Designing a minibinder against a germin-like protein

The target is a germin-like protein from Mesangiospermae.

Target sequence: MHVMHVVHSSSTPKIEHSWSYLLVHIDYAPRGVKPPHTHPHATEVIVVLKGTIYAGFVSSSPNDTLNSKVLSTGDVFVFLKGLTHFNMNYGKSNAAALVAFNSQKPSTIIDANNLFGARPPINDELLAKAFQLNKETIEELQANTWPNPAN

Starting binder sequence: PNDYRTRTFLITKDPNGNVSVRPISDDDDDDDDVEIYARVYYDDDDDVQFITVEIRFRDDDDDDVDFYIVIIN

All structures and binding effects described here come from computational prediction, not from measurement.

1. How does the starting binder respond to the loop substitutions D3E and D46S, with Q49E and F57Y in strand 4? Predicted affinity rises, making this mutant the best design so far. E49 gains a hydrogen bond to target W19, and Y57, now carrying a hydroxyl, gains one to target H25. E3 keeps most of the old contacts, while S46 lets go of target I15. The new bonds may outweigh that loss, though no substitution can be credited alone.

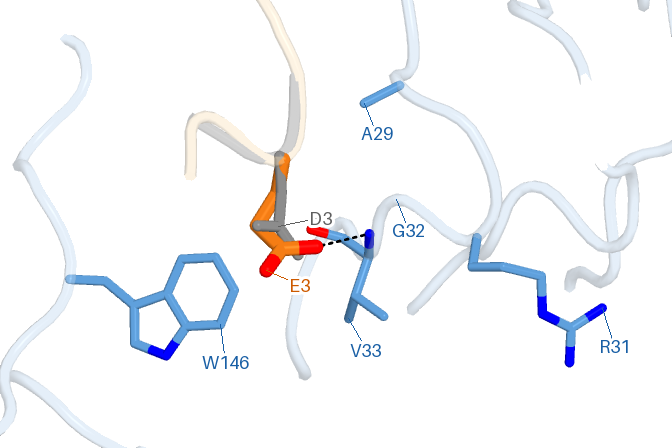
D3E is shown with the old side chain in gray, the new one in orange, and target residues, including A29, V33 and W146, in blue. In every panel, a dashed line is a polar contact in that particular model; the text counts only contacts that most of the models share.

2. What happens when E3G is combined with the conservative strand substitutions R7K, I55V and I69L? The set is predicted to be neutral and is not kept. G3 loses contact with target V33 and W146, and K7 lacks the salt bridge to target D27, but their backbones still pair with target A29 and H25. Those side-chain contacts may be dispensable, or offset by a new backbone bond from binder N2 to target V33.

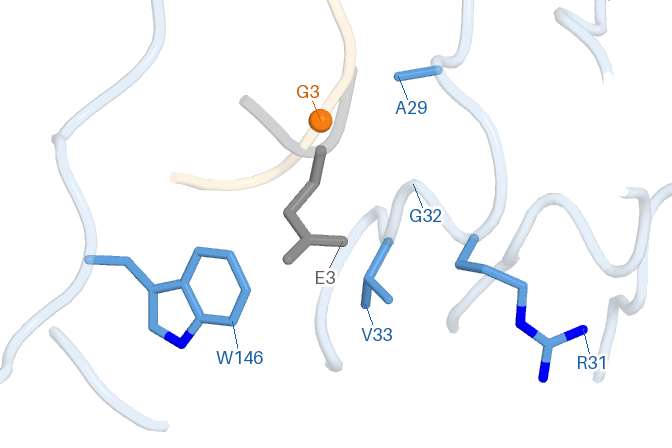
E3G is shown beside target A29, V33 and W146.

3. What is the effect of E3K, with L10F and I11K in strand 1 and E49S in strand 4? Predicted affinity falls sharply, and the mutant is discarded. No reliable bound arrangement emerges, so only the old contacts offer clues. Binder I11 lies against target W19 and L23, a hydrophobic patch where a charge would probably be costly. The hydrogen bond from binder E49 to target W19 is also at risk.

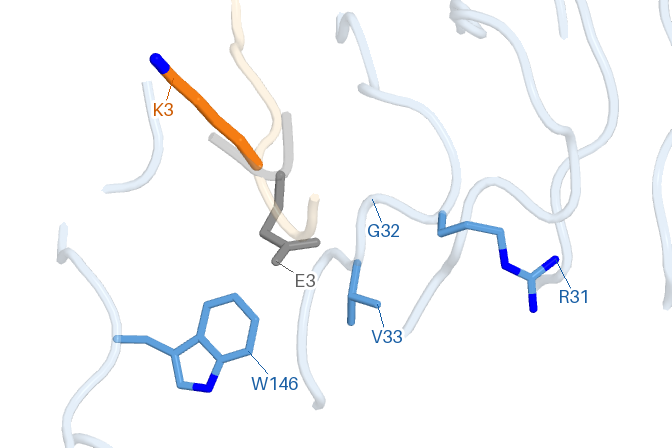
The site of E3K is shown with target R31, G32, V33 and W146.

4. How do the loop substitutions E3D and D33M fare alongside Y4K and I55L in the strands? The calculation disfavors them, and they are dropped. Like the tyrosine before it, K4 touches target I26, Y28, V33 and K34, but it brings a positive charge close to that last residue. Repulsion and the missing ring are plausible causes. L55 also trades the nonpolar target residues L49 and L98 for H25.

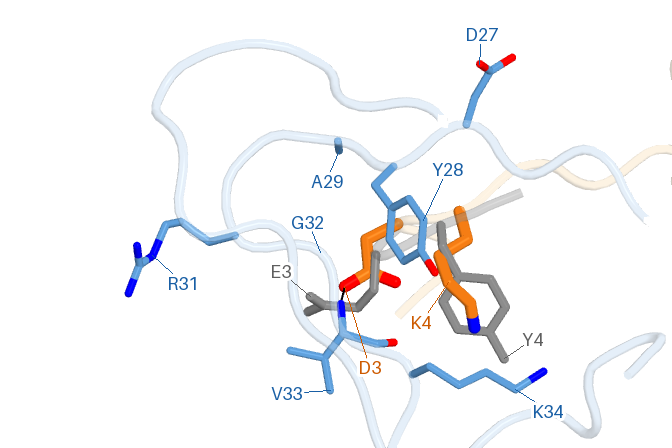
Y4K and E3D appear with target Y28, A29, V33 and K34.

5. What comes of adding aromatic rings through D14Y in strand 1 and N73W at the C-terminus? Predicted affinity hardly moves, so mutant 1 remains the best design so far. W73 reaches target H8, W19 and Y21, where asparagine had no stable partner, while Y14 only grazes target S18. Losses elsewhere, including the contact between binder V40 and target W19, may cancel the gain.

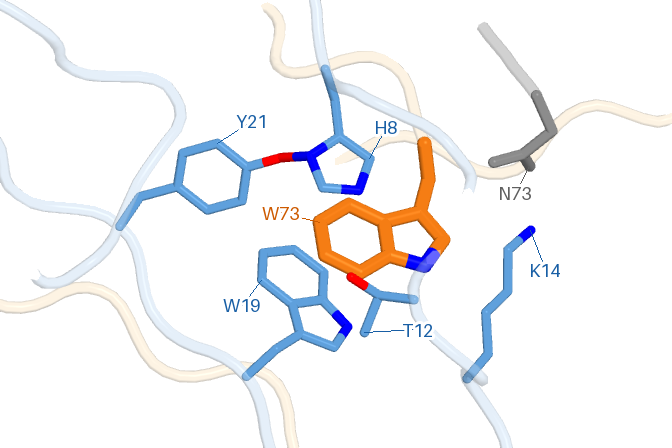
N73W is shown near target H8, W19 and Y21, with the old binder superimposed on the new pose.

6. How does strand 1 take R5H, F9I and L10F, accompanied by E49T in strand 4? The mutant is inferior by the score and is set aside. Backbone pairing at binder positions 5 and 9 survives, and F10 adds a contact with target Q104. However, T49 touches target W19 without the former hydrogen bond, and binder I55 leaves target L98. Either loss could contribute.

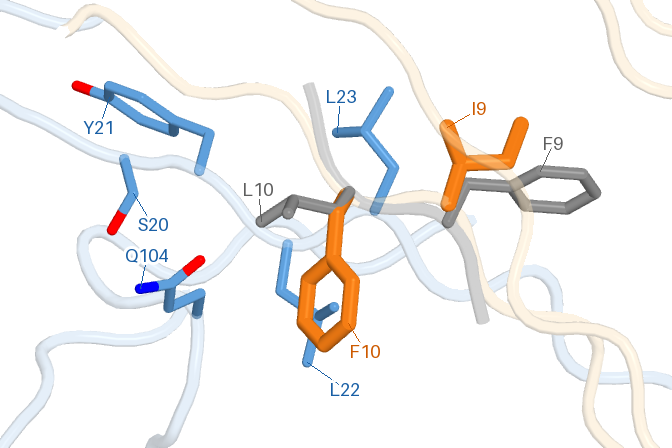
L10F and F9I appear with target Y21, L22, L23 and Q104.

7. What do Y4K and T12I, both in strand 1, do together? They are predicted to be strongly deleterious and are not retained. The binder can no longer be placed with confidence. Its T12 had only brushed target W19 and S20, whereas Y4 had nestled among target I26, Y28, V33 and K34. Together with mutant 4, this makes Y4K the likelier cause.

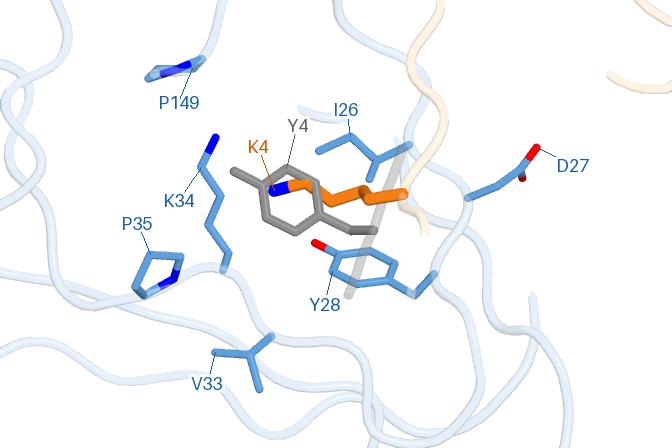
The site of Y4K is shown among target I26, Y28, V33 and K34.

8. What follows from N2Y and R5W near the N-terminus, plus I55V and F67V in strands 4 and 5? The calculation favors this mutant, which becomes the best design so far. W5 keeps its backbone bond to target D27 and now also rests against that residue. V67 shifts from target V47 and L49 to V6, V55 retains target L49, and Y2 finds no lasting partner. Smaller hydrophobic side chains may let the sheet settle more comfortably, but their effect cannot be separated from that of W5.

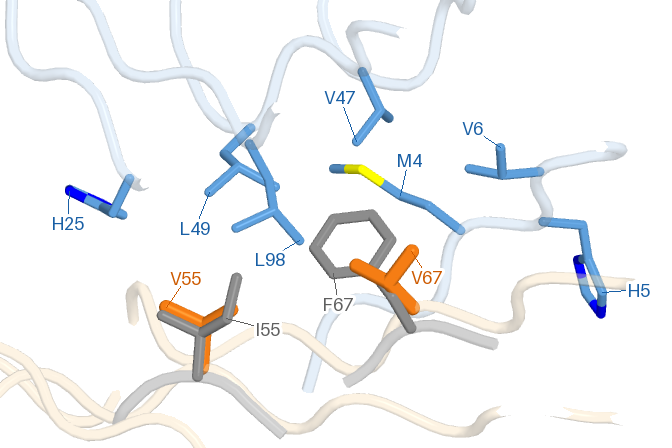
F67V and I55V appear with target V6, V47, L49 and L98.

9. How does this design respond to E3H and the strand substitutions I11Y, D14Y and Y57N? Predicted affinity falls steeply, and none is kept. H3 and Y11 actually gain contacts, but N57 loses the tyrosine's hold on target H25, and binder V40, E49 and I51 all part from target W19. The bulkier Y11 may disturb the fit around that tryptophan, so a local gain can accompany a wider loss.

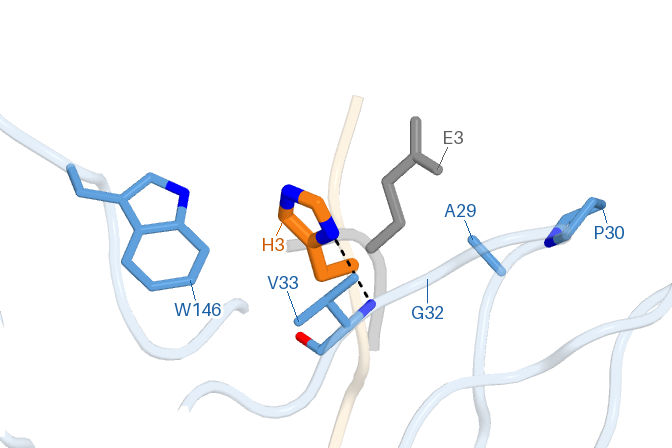
E3H is shown beside target A29, G32, V33 and W146.

10. What results from R7H and F9Y in strand 1, V34L in strand 3 and D66P in strand 5? The score is about level, leaving mutant 8 in place. H7 and Y9 preserve their backbone pairing. Proline has no amide hydrogen to donate, and position 66 loses its backbone bonds to target H2 and M4. New contacts may compensate: L34 reaches target L49, and binder D32 hydrogen-bonds to target H25.

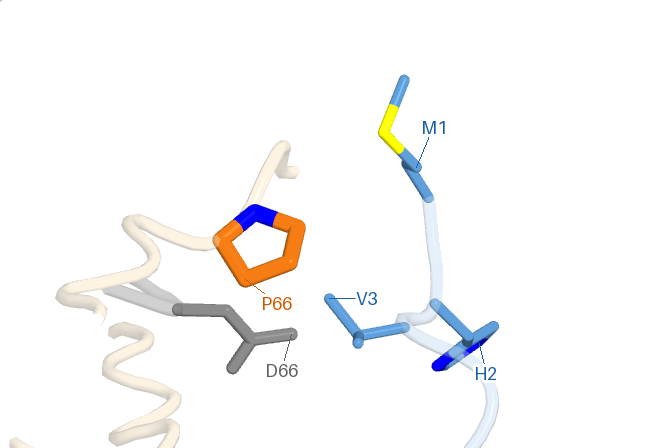
D66P is shown next to target M1, H2 and V3.

11. What if four strand residues grow larger, through Y4W, I11Y, V40M and N73Q? The calculation strongly disfavors the mutant, and it is dropped. Without a trustworthy model of the complex, its contacts are unknown. Binder I11 and V40 both adjoin target W19 beforehand, and Y4 occupies the site around target Y28, so crowding at either place is a reasonable guess.

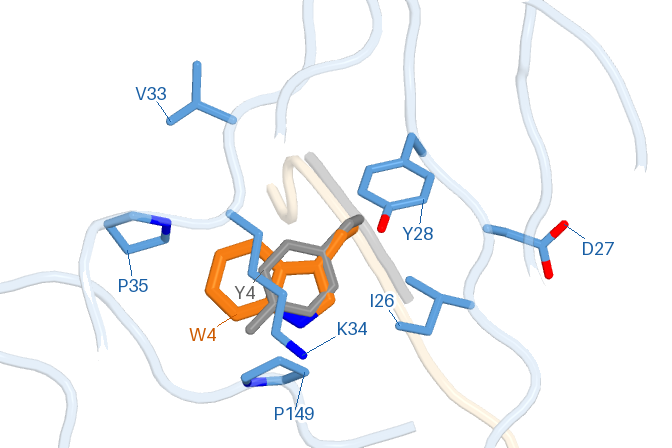
The site of Y4W is shown with target I26, Y28, V33, K34 and P149.

12. What is the effect of pairing I51A in strand 4 with I71F in strand 5? The pair is predicted to be beneficial and is carried forward in the best design so far. Both isoleucines had touched target Y21. Now A51 withdraws from it while staying on target W19, and F71 spans target Y21 and V7. Alanine may make room for the aromatic ring, although neither substitution is tested alone.

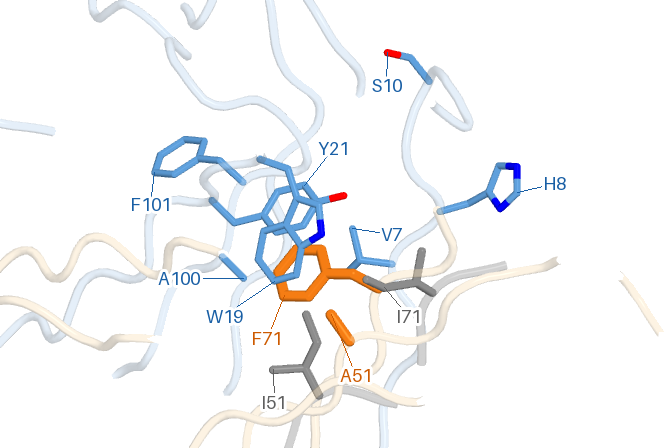
I71F and I51A appear with target V7, W19 and Y21.

13. How do R7K in strand 1 and V65R in strand 5 fare? Predicted affinity falls, so mutant 12 stands. K7 keeps its backbone bond to target H25 but no longer leans on that residue. R65 retains the valine's contact with target L49, bonds to its backbone and reaches target M1 and T73. Since R7K was part of a neutral set in mutant 2, the likelier cost is a charge beside the nonpolar leucine, though the contacts do not settle this.

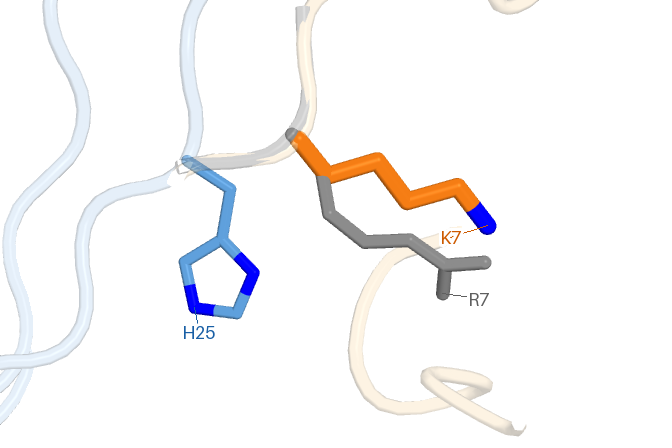
R7K is shown beside target H25.

14. What do the loop substitutions E3D, P15A and D62N do in combination with Y57E in strand 4? The result is far inferior by the score and is discarded. In the best design so far, Y57 lies against target L49, K50 and A96. E57 instead hydrogen-bonds to target H25, near the like charge of target D27. The shorter D3 also loses target G32, V33 and W146. Repulsion and reduced packing probably both contribute.

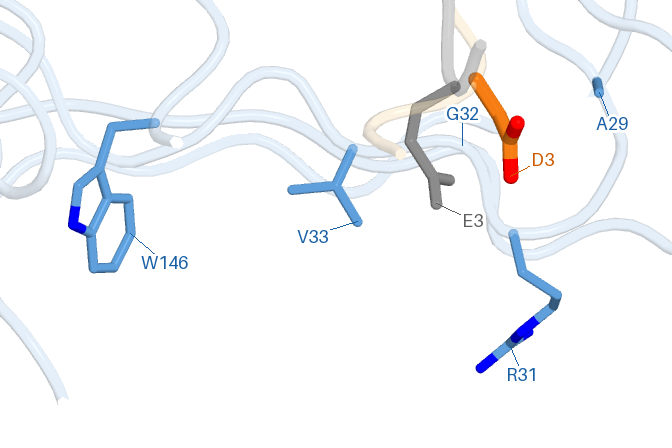
E3D appears with target A29, G32, V33 and W146.

15. What happens with L10V and I11S in strand 1, D33R in a loop and I69K in strand 5? The set is predicted to be severely deleterious and is rejected. No dependable pose is found. Serine would offer little to replace the contact of I11 with target W19 and L23, and K69 could bring a charge near target V7, L23 and L98. Both would be expected to suit this hydrophobic surface poorly.

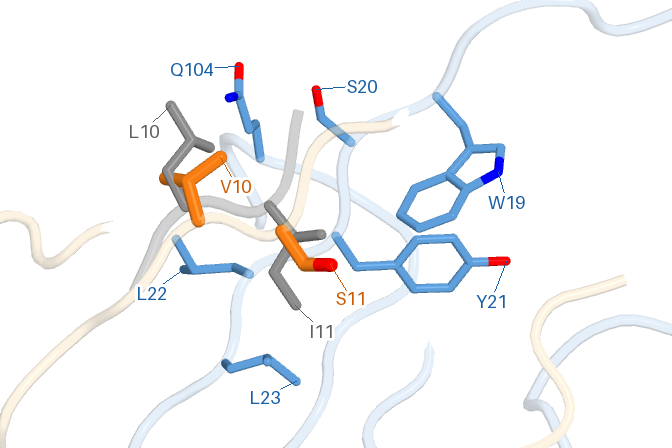
The sites of I11S and L10V are shown with target W19, S20, Y21 and L23.

16. How do the strand substitutions K13R, V55I and F71L perform with D62G in a loop? Predicted affinity falls markedly, and they are not adopted. R13 and I55 keep their predecessors' partners, and position 62 still has none. L71 holds target Y21 but loses V7, while binder W5 and I11 separate from target Y28 and W19, respectively. The missing ring may matter, but these modest changes do not fully explain so large a fall.

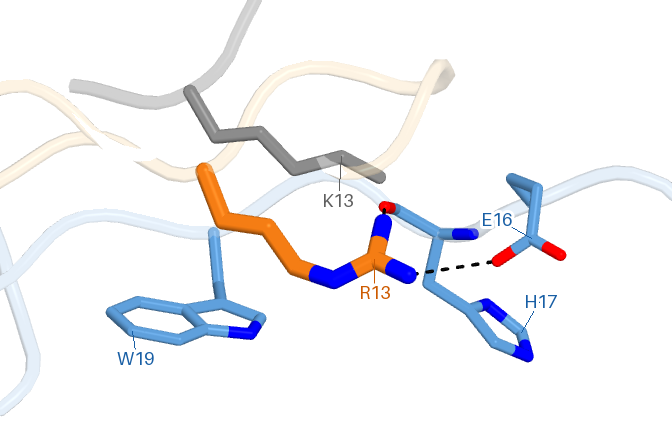
K13R is shown with target E16, H17 and W19.

The best design overall is mutant 12, carrying N2Y, D3E, R5W, D46S, Q49E, I51A, I55V, F57Y, F67V and I71F. It is far superior to the starting binder by the score, and its interface is predicted with confidence.

Final binder sequence: PYEYWTRTFLITKDPNGNVSVRPISDDDDDDDDVEIYARVYYDDDSDVEFATVEVRYRDDDDDDVDVYIVFIN

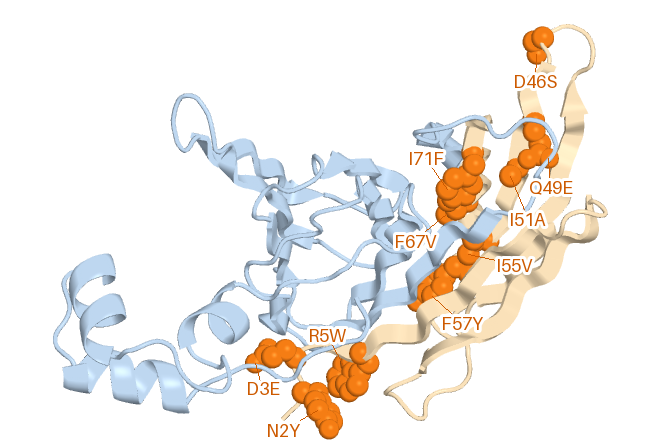
The final complex is shown with the target in pale blue, the binder in pale orange and the side chains that differ from the start as orange spheres.

For this target, the predictions favor a binder that pairs backbone to backbone along two stretches: binder residues 3 to 13 with target W19 to A29, and binder residues 64 to 72 with target M1 to S9. Along the first, they favor tyrosine at position 4, against target I26, Y28, V33 and K34, and isoleucine at 11, against target W19 and L23. Every mutant that changes either fares worse, although each also carries other substitutions. Binder positions 7 and 9 act mainly through their backbones and appear more tolerant.

Elsewhere, the favored combinations have glutamate at binder position 3, tryptophan at 5, a glutamate at 49 that hydrogen-bonds to target W19, and tyrosine at 57. They place compact nonpolar residues at 51, 55, 65 and 67, and phenylalanine at 71 against target V7 and Y21. The predictions argue against like charges near target K34 or D27, charged residues facing the hydrophobic surface around target L23, L49 and L98, and extra bulk at binder positions 4 and 11.